# Design review: a minibinder against a DUF1232 domain-containing protein

The target is a DUF1232 domain-containing protein from Bacillaceae.

Target sequence: MKWNLSQLLAKRHAYTPKAKALLQDKEKSKELLANVSTKATDNKGKLAEIWSDLQLMVDMLRDWRKGAYTHLPTKSLLMIAATFLYFLSPIDFVPDFIPGGLLDDVALIAFTFKQIQQDVAAYKQWKHQQPIEPQTTGAAGAL

Starting binder sequence: SDDDEDDERFVLYQFVKFIIETLEAALEKGKMSKDEMKKMLEEIKKEVPDNPDIQKLVEDALKKLD

Here is the predicted structure of the unmutated complex.
Amino acid sequence: MKWNLSQLLAKRHAYTPKAKALLQDKEKSKELLANVSTKATDNKGKLAEIWSDLQLMVDMLRDWRKGAYTHLPTKSLLMIAATFLYFLSPIDFVPDFIPGGLLDDVALIAFTFKQIQQDVAAYKQWKHQQPIEPQTTGAAGAL
Amino acid sequence: SDDDEDDERFVLYQFVKFIIETLEAALEKGKMSKDEMKKMLEEIKKEVPDNPDIQKLVEDALKKLD
């Protein structure tokens, strides 16, 4: 399906309030992460180039959602969540004004990762300083 | 709230930046002409007239075409 610029911008603008709602709802954010992980695994070959970047973004959102990593800025959270909503979209759009293959999931994930590089670096430093992940026991272990 | 509007403007800014960078890559690869690029940049300005940060992004991209 082809989109003009107005339709594309309107659709992307709508993702910000959806992303905010998802980040405020523990069940919806858990579902978002599960759906992203499933689609990523099903498409691992196509995502090979940005696989580690995608997994870091998933880990950052997951550790934030669990309350383990609270230093992730709201803007980076929103960028990650909006990117995941785009990634989960059932329609692969190539807008009619952009040559085919240049506006795709891989390109957007790479762009998002680039924009949040400083926050990724901070997360990796924090994660490196975690000698043993906190034990999740009992009911909490199921997520 | 004012924070919510800032977040929405930030995400839109980043997405427009992504579009412009994608168009610039297409231009470099010969998949888009300079005239086509100028037309798309003018369309972006038209679609988001009240966003000075996006207007500057577009103006900077237009200058690169000279």
């Amino acid at each position: 399906m082809k989109w003009n610029l107005s339709q594309l911008l309107a659709k992307r603008h709508a993702y910000t309030p959806k992303a905010k709602a998802l980040l405020q709802d523990k069940e919806k954010s858990k579902e978002l992460l599960a759906n992203v992980s499933t689609k990523a695994t099903d498409n691992k070959g196509k995502l090979a180039e940005i696989w580690s970047d995608l997994q870091l973004m998933v880990d950052m959102l997951r550790d934030w959602r669990k309350g383990a990593y609270t230093h992730l800025p709201t803007k980076s959270l929103l960028m990650i969540a909006a990117t995941f909503l785009y990634f989960l979209s059932p329609i692969d759009f190539v807008p009619d004004f952009i040559p085919g293959g240049l506006l795709d999931d891989v390109a957007l994930i790479a762009f998002t990762f680039k924009q949040i590089q400083q926050d990724v670096a901070a997360y990796k430093q924090w994660k490196h300083q975690q000698p043993i992940e906190p034990q999740t026991t009992g009911a909490a272990g199921a997520l | 709230s004012d924070d919510d509007e800032d977040d929405e403007r930030f995400v839109l800014y980043q997405f427009v930046k992504f579009i412009i960078e994608t168009l610039e890559a297409a231009l470099e690869k010969g998949k888009m002409s300079k005239d086509e690029m100028k037309k798309m940049l003018e369309e972006i300005k038209k679609e988001v007239p009240d966003n000075p940060d996006i207007q500057k992004l577009v103006e900077d991209a237009l200058k690169k075409l000279d």

All structures and outcomes here come from computational predictions of the interface, not from measurements.

## Step 1: Phe10Met

Against the target, Phe10Met makes for a far worse predicted binder than the starting design, which remains the reference. Phe10, on the binder's first helix, rests against target Lys75 and Met79, whereas the methionine variant cannot be placed reliably on the target. Both side chains are hydrophobic, so the ring's breadth and rigidity may be what matters.

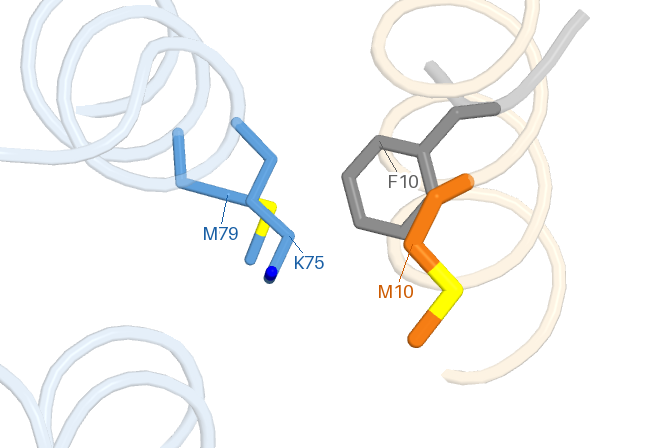
Phe10Met, with the old side chain in gray, the new one in orange, and target Lys75 and Met79 in blue. In every panel, a dashed line is a polar contact in that particular model; the text counts only contacts that most of the models share.

## Step 2: Asp3Ile + Phe18Ile + Ile19Lys + Lys31Ser

As a result of Asp3Ile + Phe18Ile + Ile19Lys + Lys31Ser, much predicted affinity is lost, and the set is dropped. No dependable complex emerges. In the reference, binder Phe18 sits among target Leu103, Ala107, Leu108 and Phe111, while binder Ile19 grazes target Leu8, Phe97 and Ile98. Removing a ring and adding a charge beside such nonpolar surfaces could both be costly, but neither change is isolated.

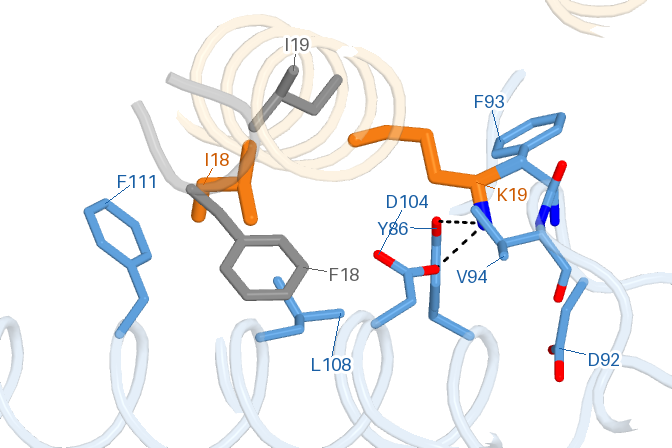
Ile19Lys and Phe18Ile, with target residues including Tyr86, Asp104, Leu108 and Phe111.

## Step 3: Val11Met + Phe15Gln + Thr22Arg + Met40Asn

Here is the call for Val11Met + Phe15Gln + Thr22Arg + Met40Asn: predicted binding is sharply down, so the reference stands. The variant's position on the target is uncertain. Binder Phe15 ordinarily meets target Leu8, Leu9 and Arg12, and polar glutamine may cover them poorly. The other mutated residues touch target Thr16, Leu102 and Phe97, however, so the cause stays open.

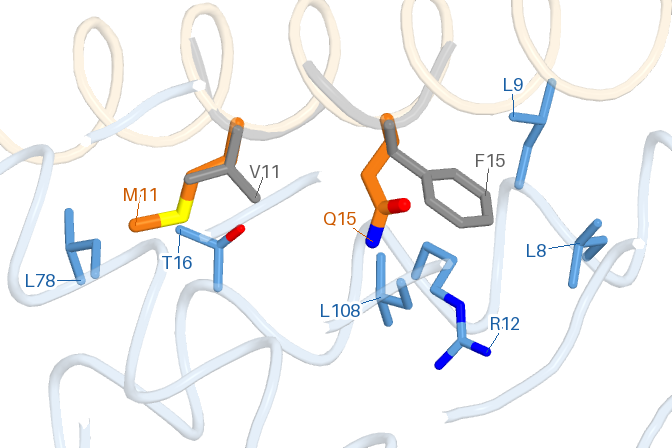
Phe15Gln and Val11Met overlaid on the reference pose, near target Leu8, Leu9, Arg12 and Thr16.

## Step 4: Leu12Glu

Against the target, Leu12Glu makes for a better predicted binder and becomes the reference. Binder Leu12 only brushes target Leu9, but glutamate lies against target Arg12 and hydrogen-bonds to target His13. An acidic side chain plausibly suits this polar, basic patch. Elsewhere, binder Asp7 gives up its salt bridge to target Lys20 and picks up contact with target Thr74 and Lys75.

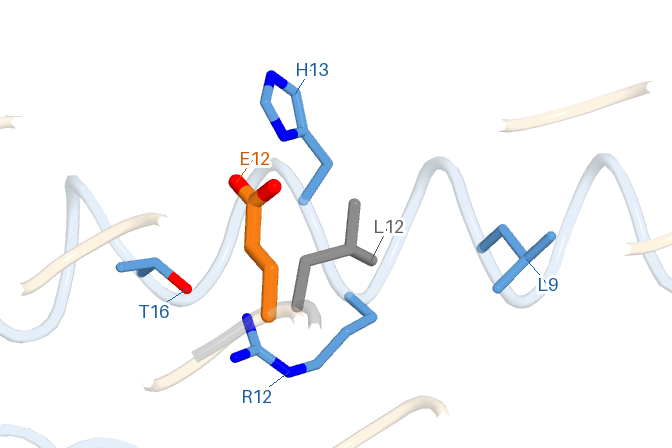
Leu12Glu beside target Leu9, Arg12, His13 and Thr16.

## Step 5: Asp6Lys + Val11Met + Lys34Arg + Glu43Leu

As a result of Asp6Lys + Val11Met + Lys34Arg + Glu43Leu, modelled affinity falls steeply, and the reference is kept. Binder Asp6 lies at the edge of target Lys75, so a lysine there could introduce repulsion. Binder Val11 and Glu43 also touch the target, while Lys34 has no consistent partner. Without a trustworthy model of the new complex, charge reversal is only a suspect.

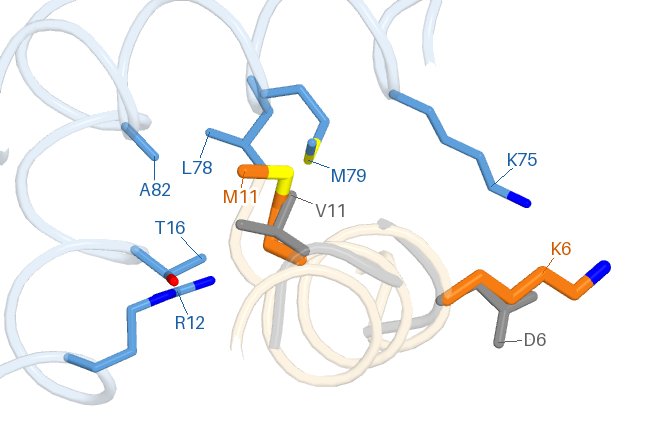
Val11Met and Asp6Lys overlaid on the reference pose, near target Thr16, Lys75, Leu78 and Met79.

## Step 6: Glu43Tyr

The call for Glu43Tyr is that predicted binding is far down, and the mutation is discarded. On the binder's second helix, Glu43 leans on target Leu5, whereas tyrosine meets target Leu9. Binder Glu12 loses its hydrogen bond to target His13, and binder Phe15 trades target Leu8 and Arg12 for Ala82 and Leu108. The bulky ring appears to disturb how the neighbouring helix sits.

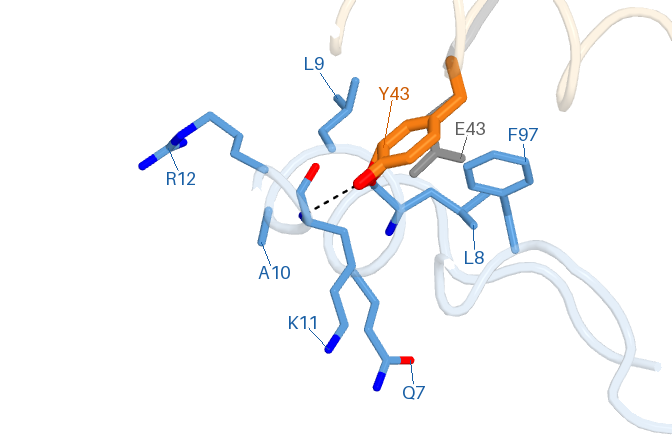
Glu43Tyr, with the old binder overlaid on the new pose, near target Leu8, Leu9 and Arg12.

## Step 7: Val11Leu + Glu12Gln

Against the target, Val11Leu + Glu12Gln makes for a much weaker predicted binder and is not retained. The variant finds no convincing placement. Glutamine removes the charge facing target Arg12 and His13, while leucine changes the shape presented to target Thr16, Leu78 and Met79. The starting design docks with an uncharged residue at position 12, so charge alone seems an incomplete explanation.

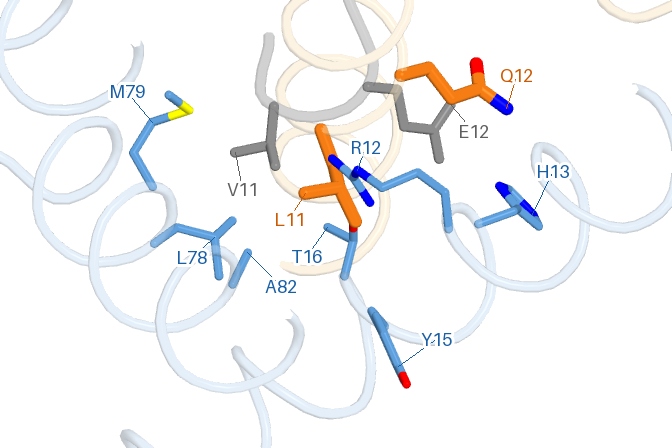
Val11Leu + Glu12Gln overlaid on the reference pose, near target Arg12, His13, Thr16 and Leu78.

## Step 8: Phe15Glu

As a result of Phe15Glu, a large share of expected affinity is lost, leaving the reference in place. Binder Phe15 lies against target Leu8 and Arg12, and with glutamate the complex is no longer modelled with confidence. Although an arginine is nearby, this position seems to need a large nonpolar surface more than an opposite charge.

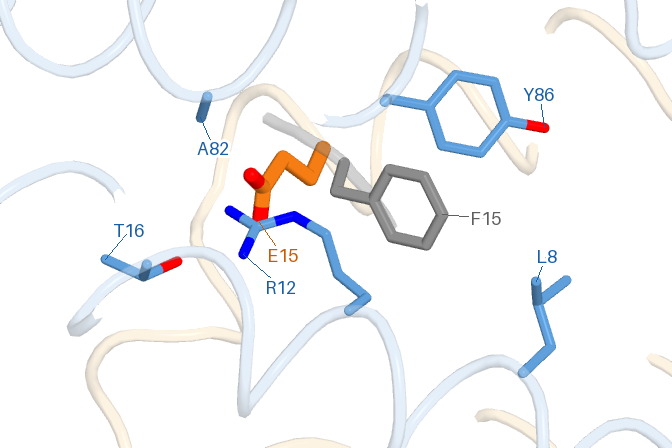
Phe15Glu overlaid on the reference pose, near target Leu8, Arg12, Ala82 and Tyr86.

## Step 9: Gln14Phe

Here is the call for Gln14Phe: predicted binding is up, and this is the new reference. Binder Gln14 touches target Met79 and Gln115. Phenylalanine keeps Met79 and reaches target Ala82, Leu108, Phe111 and Thr112, a largely hydrophobic surface that a ring probably fills better than an amide. The binder also shifts, with its Phe15 gaining target Tyr15 and Ala82 and its Lys17 hydrogen-bonding to target Gln115, so some benefit may be indirect.

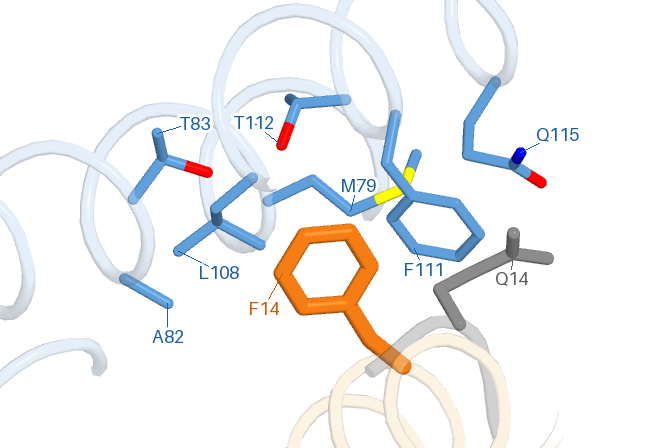
Gln14Phe among target Met79, Ala82, Leu108, Phe111 and Thr112.

## Step 10: Phe15Trp

Against the target, Phe15Trp makes for an essentially unchanged binder in the prediction, so the reference keeps phenylalanine. Both rings touch target Ala82 and Tyr86, but tryptophan exchanges target Tyr15 for Arg12 and Leu108. The site apparently accommodates a larger aromatic without rewarding it.

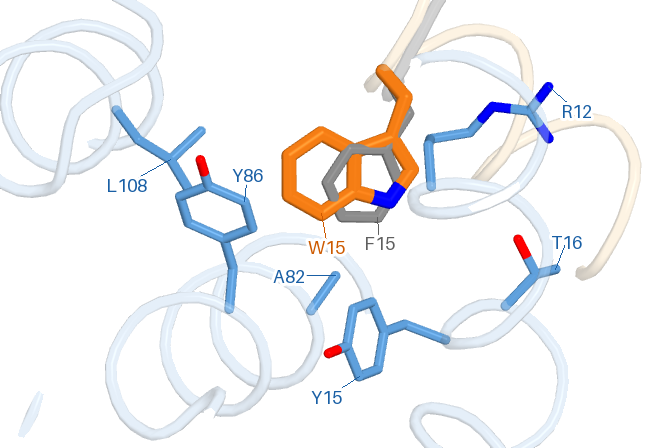
Phe15Trp among target Arg12, Tyr15, Ala82, Tyr86 and Leu108.

## Step 11: Val11Leu + Glu12Leu + Phe14Gln + Val48Thr

As a result of Val11Leu + Glu12Leu + Phe14Gln + Val48Thr, predicted affinity drops heavily, and the variant is set aside. It undoes both earlier gains, removing binder Glu12's salt bridge to target Arg12 and the ring at binder position 14. Unlike the starting design, it also lacks a credible bound arrangement, which points to Val11Leu, Val48Thr or both. Val11Leu is shared with step 7, though neither step isolates it.

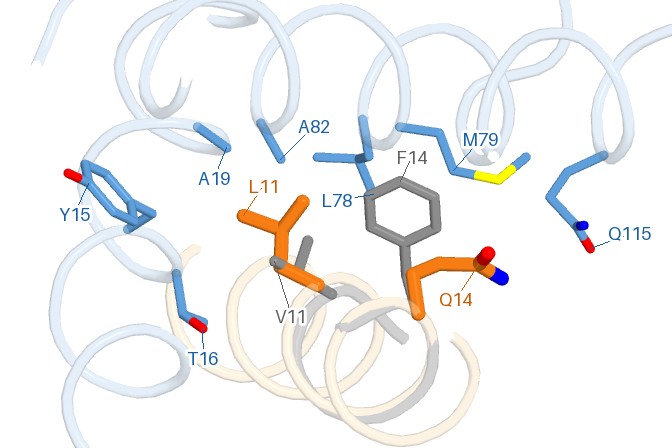
Phe14Gln and Val11Leu overlaid on the reference pose, near target Thr16, Leu78, Met79 and Gln115.

## Step 12: Ala26Val

The call for Ala26Val is that computed binding is about flat, and the reference holds. Binder Ala26 has no stable target contact at this stage, while valine reaches target Ile98. This small hydrophobic contact seems to add little.

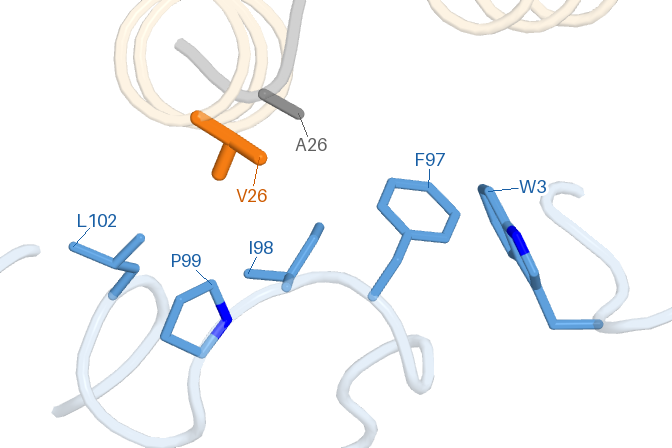
Ala26Val near target Phe97, Ile98, Pro99 and Leu102.

## Step 13: Phe10Gln + Ala26Leu + Glu36Met + Glu47Met

Against the target, Phe10Gln + Ala26Leu + Glu36Met + Glu47Met makes for a far poorer predicted binder and goes no further. How it would dock is unresolved. In the reference, binder Phe10 covers target Lys75, Leu78 and Met79, binder Glu47 touches target Leu9, and the other two positions make little or no contact. Losing the ring would fit step 1, although the accompanying mutations may contribute.

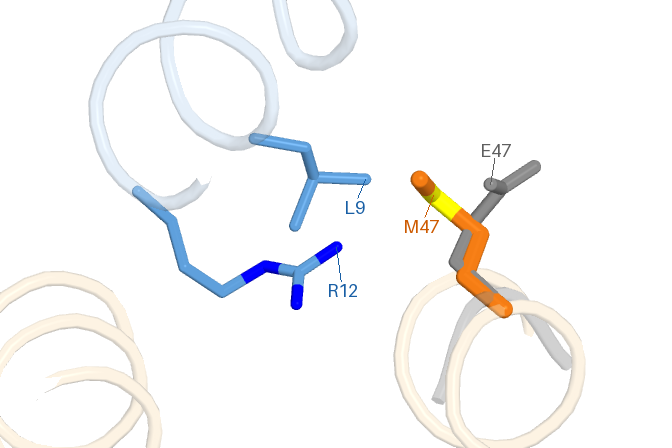
Glu47Met overlaid on the reference pose, near target Leu9 and Arg12.

## Step 14: Val11Met + Thr22Arg + Leu23Met + Glu43Leu

As a result of Val11Met + Thr22Arg + Leu23Met + Glu43Leu, predicted affinity is gained, and all four enter the reference. Binder Met11 keeps valine's contacts with target Thr16 and Leu78 and extends to Met79. Where binder Thr22 has no regular partner, arginine lies along target Leu102, Leu103 and Ala107 and hydrogen-bonds to the Leu102 backbone. Its long stem and polar tip plausibly suit that loop.

Binder Leu43 stays on target Leu5, binder Met23 only skims target Phe97 and Ile98, and binder Glu21 gains a salt bridge to target Lys114. No single mutation can take the credit. Three of them appear in the losing sets of steps 3 and 5, so a poor combination does not rule out its members.

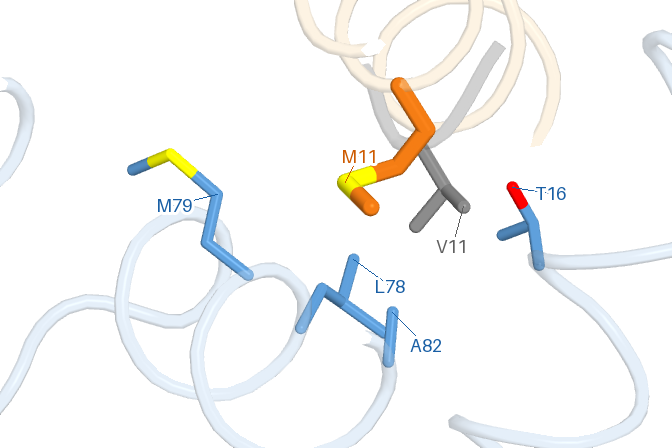
Val11Met beside target Thr16, Leu78, Met79 and Ala82.

## Step 15: Glu8Arg + Met40Asn

Here is the call for Glu8Arg + Met40Asn: modelled binding is up, and both are carried into the reference. The direct contacts do not explain it. Binder position 8 hardly reaches target His13 and Thr16 with either side chain, and binder position 40 keeps target Leu5 but loses Phe97. The second helix may settle better, since binder Ile44 gains target Leu9 and binder Glu47 hydrogen-bonds to target Ser6.

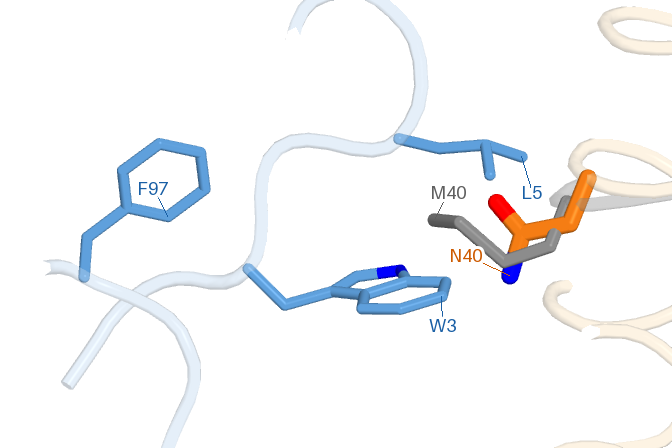
Met40Asn near target Trp3, Leu5 and Phe97.

## Step 16: Glu12Tyr

Against the target, Glu12Tyr makes for a far worse predicted binder, so glutamate stays. Binder Glu12 forms a salt bridge with target Arg12 and a hydrogen bond with target His13, whereas tyrosine yields no reliable complex. Since leucine is tolerated here in the starting design, the ring's bulk probably compounds the loss of charge.

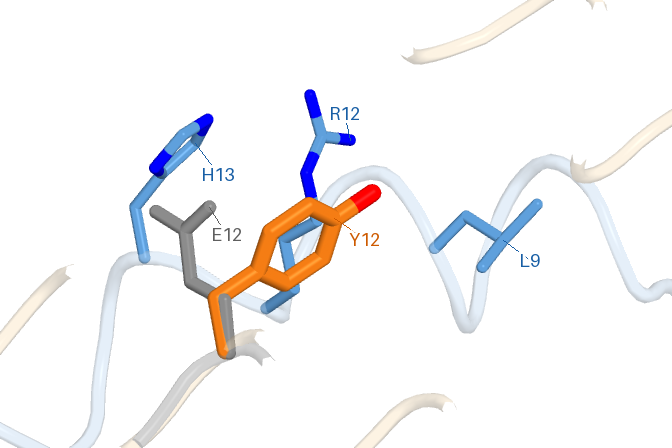
Glu12Tyr overlaid on the reference pose, near target Leu9, Arg12 and His13.

## Step 17: Asp3Lys + Arg8Asn + Glu12His + Phe18Ala

As a result of Asp3Lys + Arg8Asn + Glu12His + Phe18Ala, predicted affinity is lost, and the reference is unchanged. Binder His12 touches target His13 but lacks glutamate's salt bridge and hydrogen bond. Binder Ala18 keeps target Phe111 while losing Leu103, Ala107 and Leu108. Binder positions 3 and 8 remain marginal, so the changes at 12 and 18 are the likelier causes, though their shares cannot be separated.

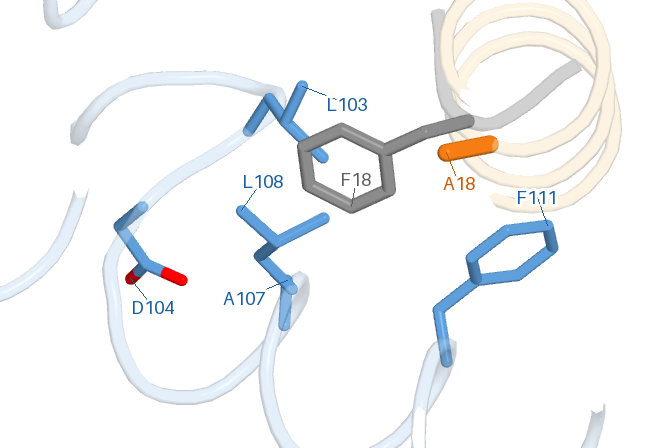
Phe18Ala near target Leu103, Ala107, Leu108 and Phe111.

## The resulting design

The best design overall is the reference from step 15, predicted to bind far better than the start. It carries Glu8Arg + Val11Met + Leu12Glu + Gln14Phe + Thr22Arg + Leu23Met + Met40Asn + Glu43Leu.

Final binder sequence: SDDDEDDRRFMEYFFVKFIIERMEAALEKGKMSKDEMKKNLELIKKEVPDNPDIQKLVEDALKKLD

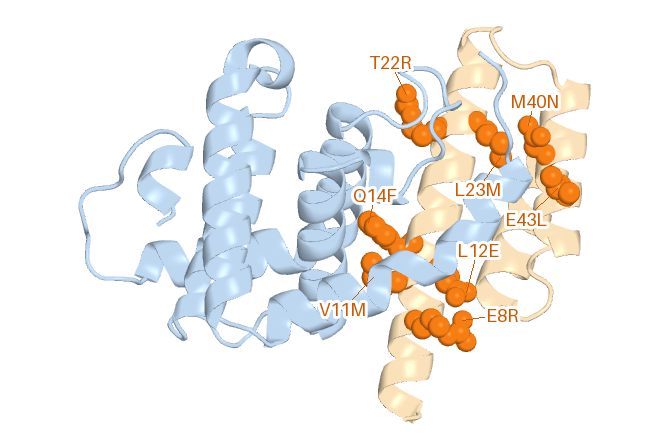
The final complex, with the target in pale blue, the binder in pale orange and side chains that differ from the start as orange spheres.

## What this target wants from a binder

The predictions favor a first helix with an aromatic face. Binder Phe10 covers target Lys75 and Met79, binder Phe14 spans target Met79 and Phe111, and binder Phe15 meets target Leu8, Arg12 and Tyr15. Single mutations support all three, with tryptophan an even swap at 15. Binder Phe18, against target Leu103 through Phe111, and flexible Met11 extend this face, though their evidence comes only from combinations.

Around that core, the predictions favor matched polar groups, most clearly binder Glu12 facing target Arg12 and His13. The final model also pairs binder Asp4 and Asp7 with target Lys20, binder Asp6 with target Lys75, binder Glu21 with target Lys114, and binder Arg22 with target Asp104. On the binder's second helix, moderately sized Asn40, Leu43 and Ile44 gather around target Leu5.

The predictions disfavor removing the ring at binder position 10, placing an acid at 15, or putting tyrosine at 12 or 43. More tentatively, they argue against leucine at 11, lysine at 6 or 19, and a smaller side chain at 18.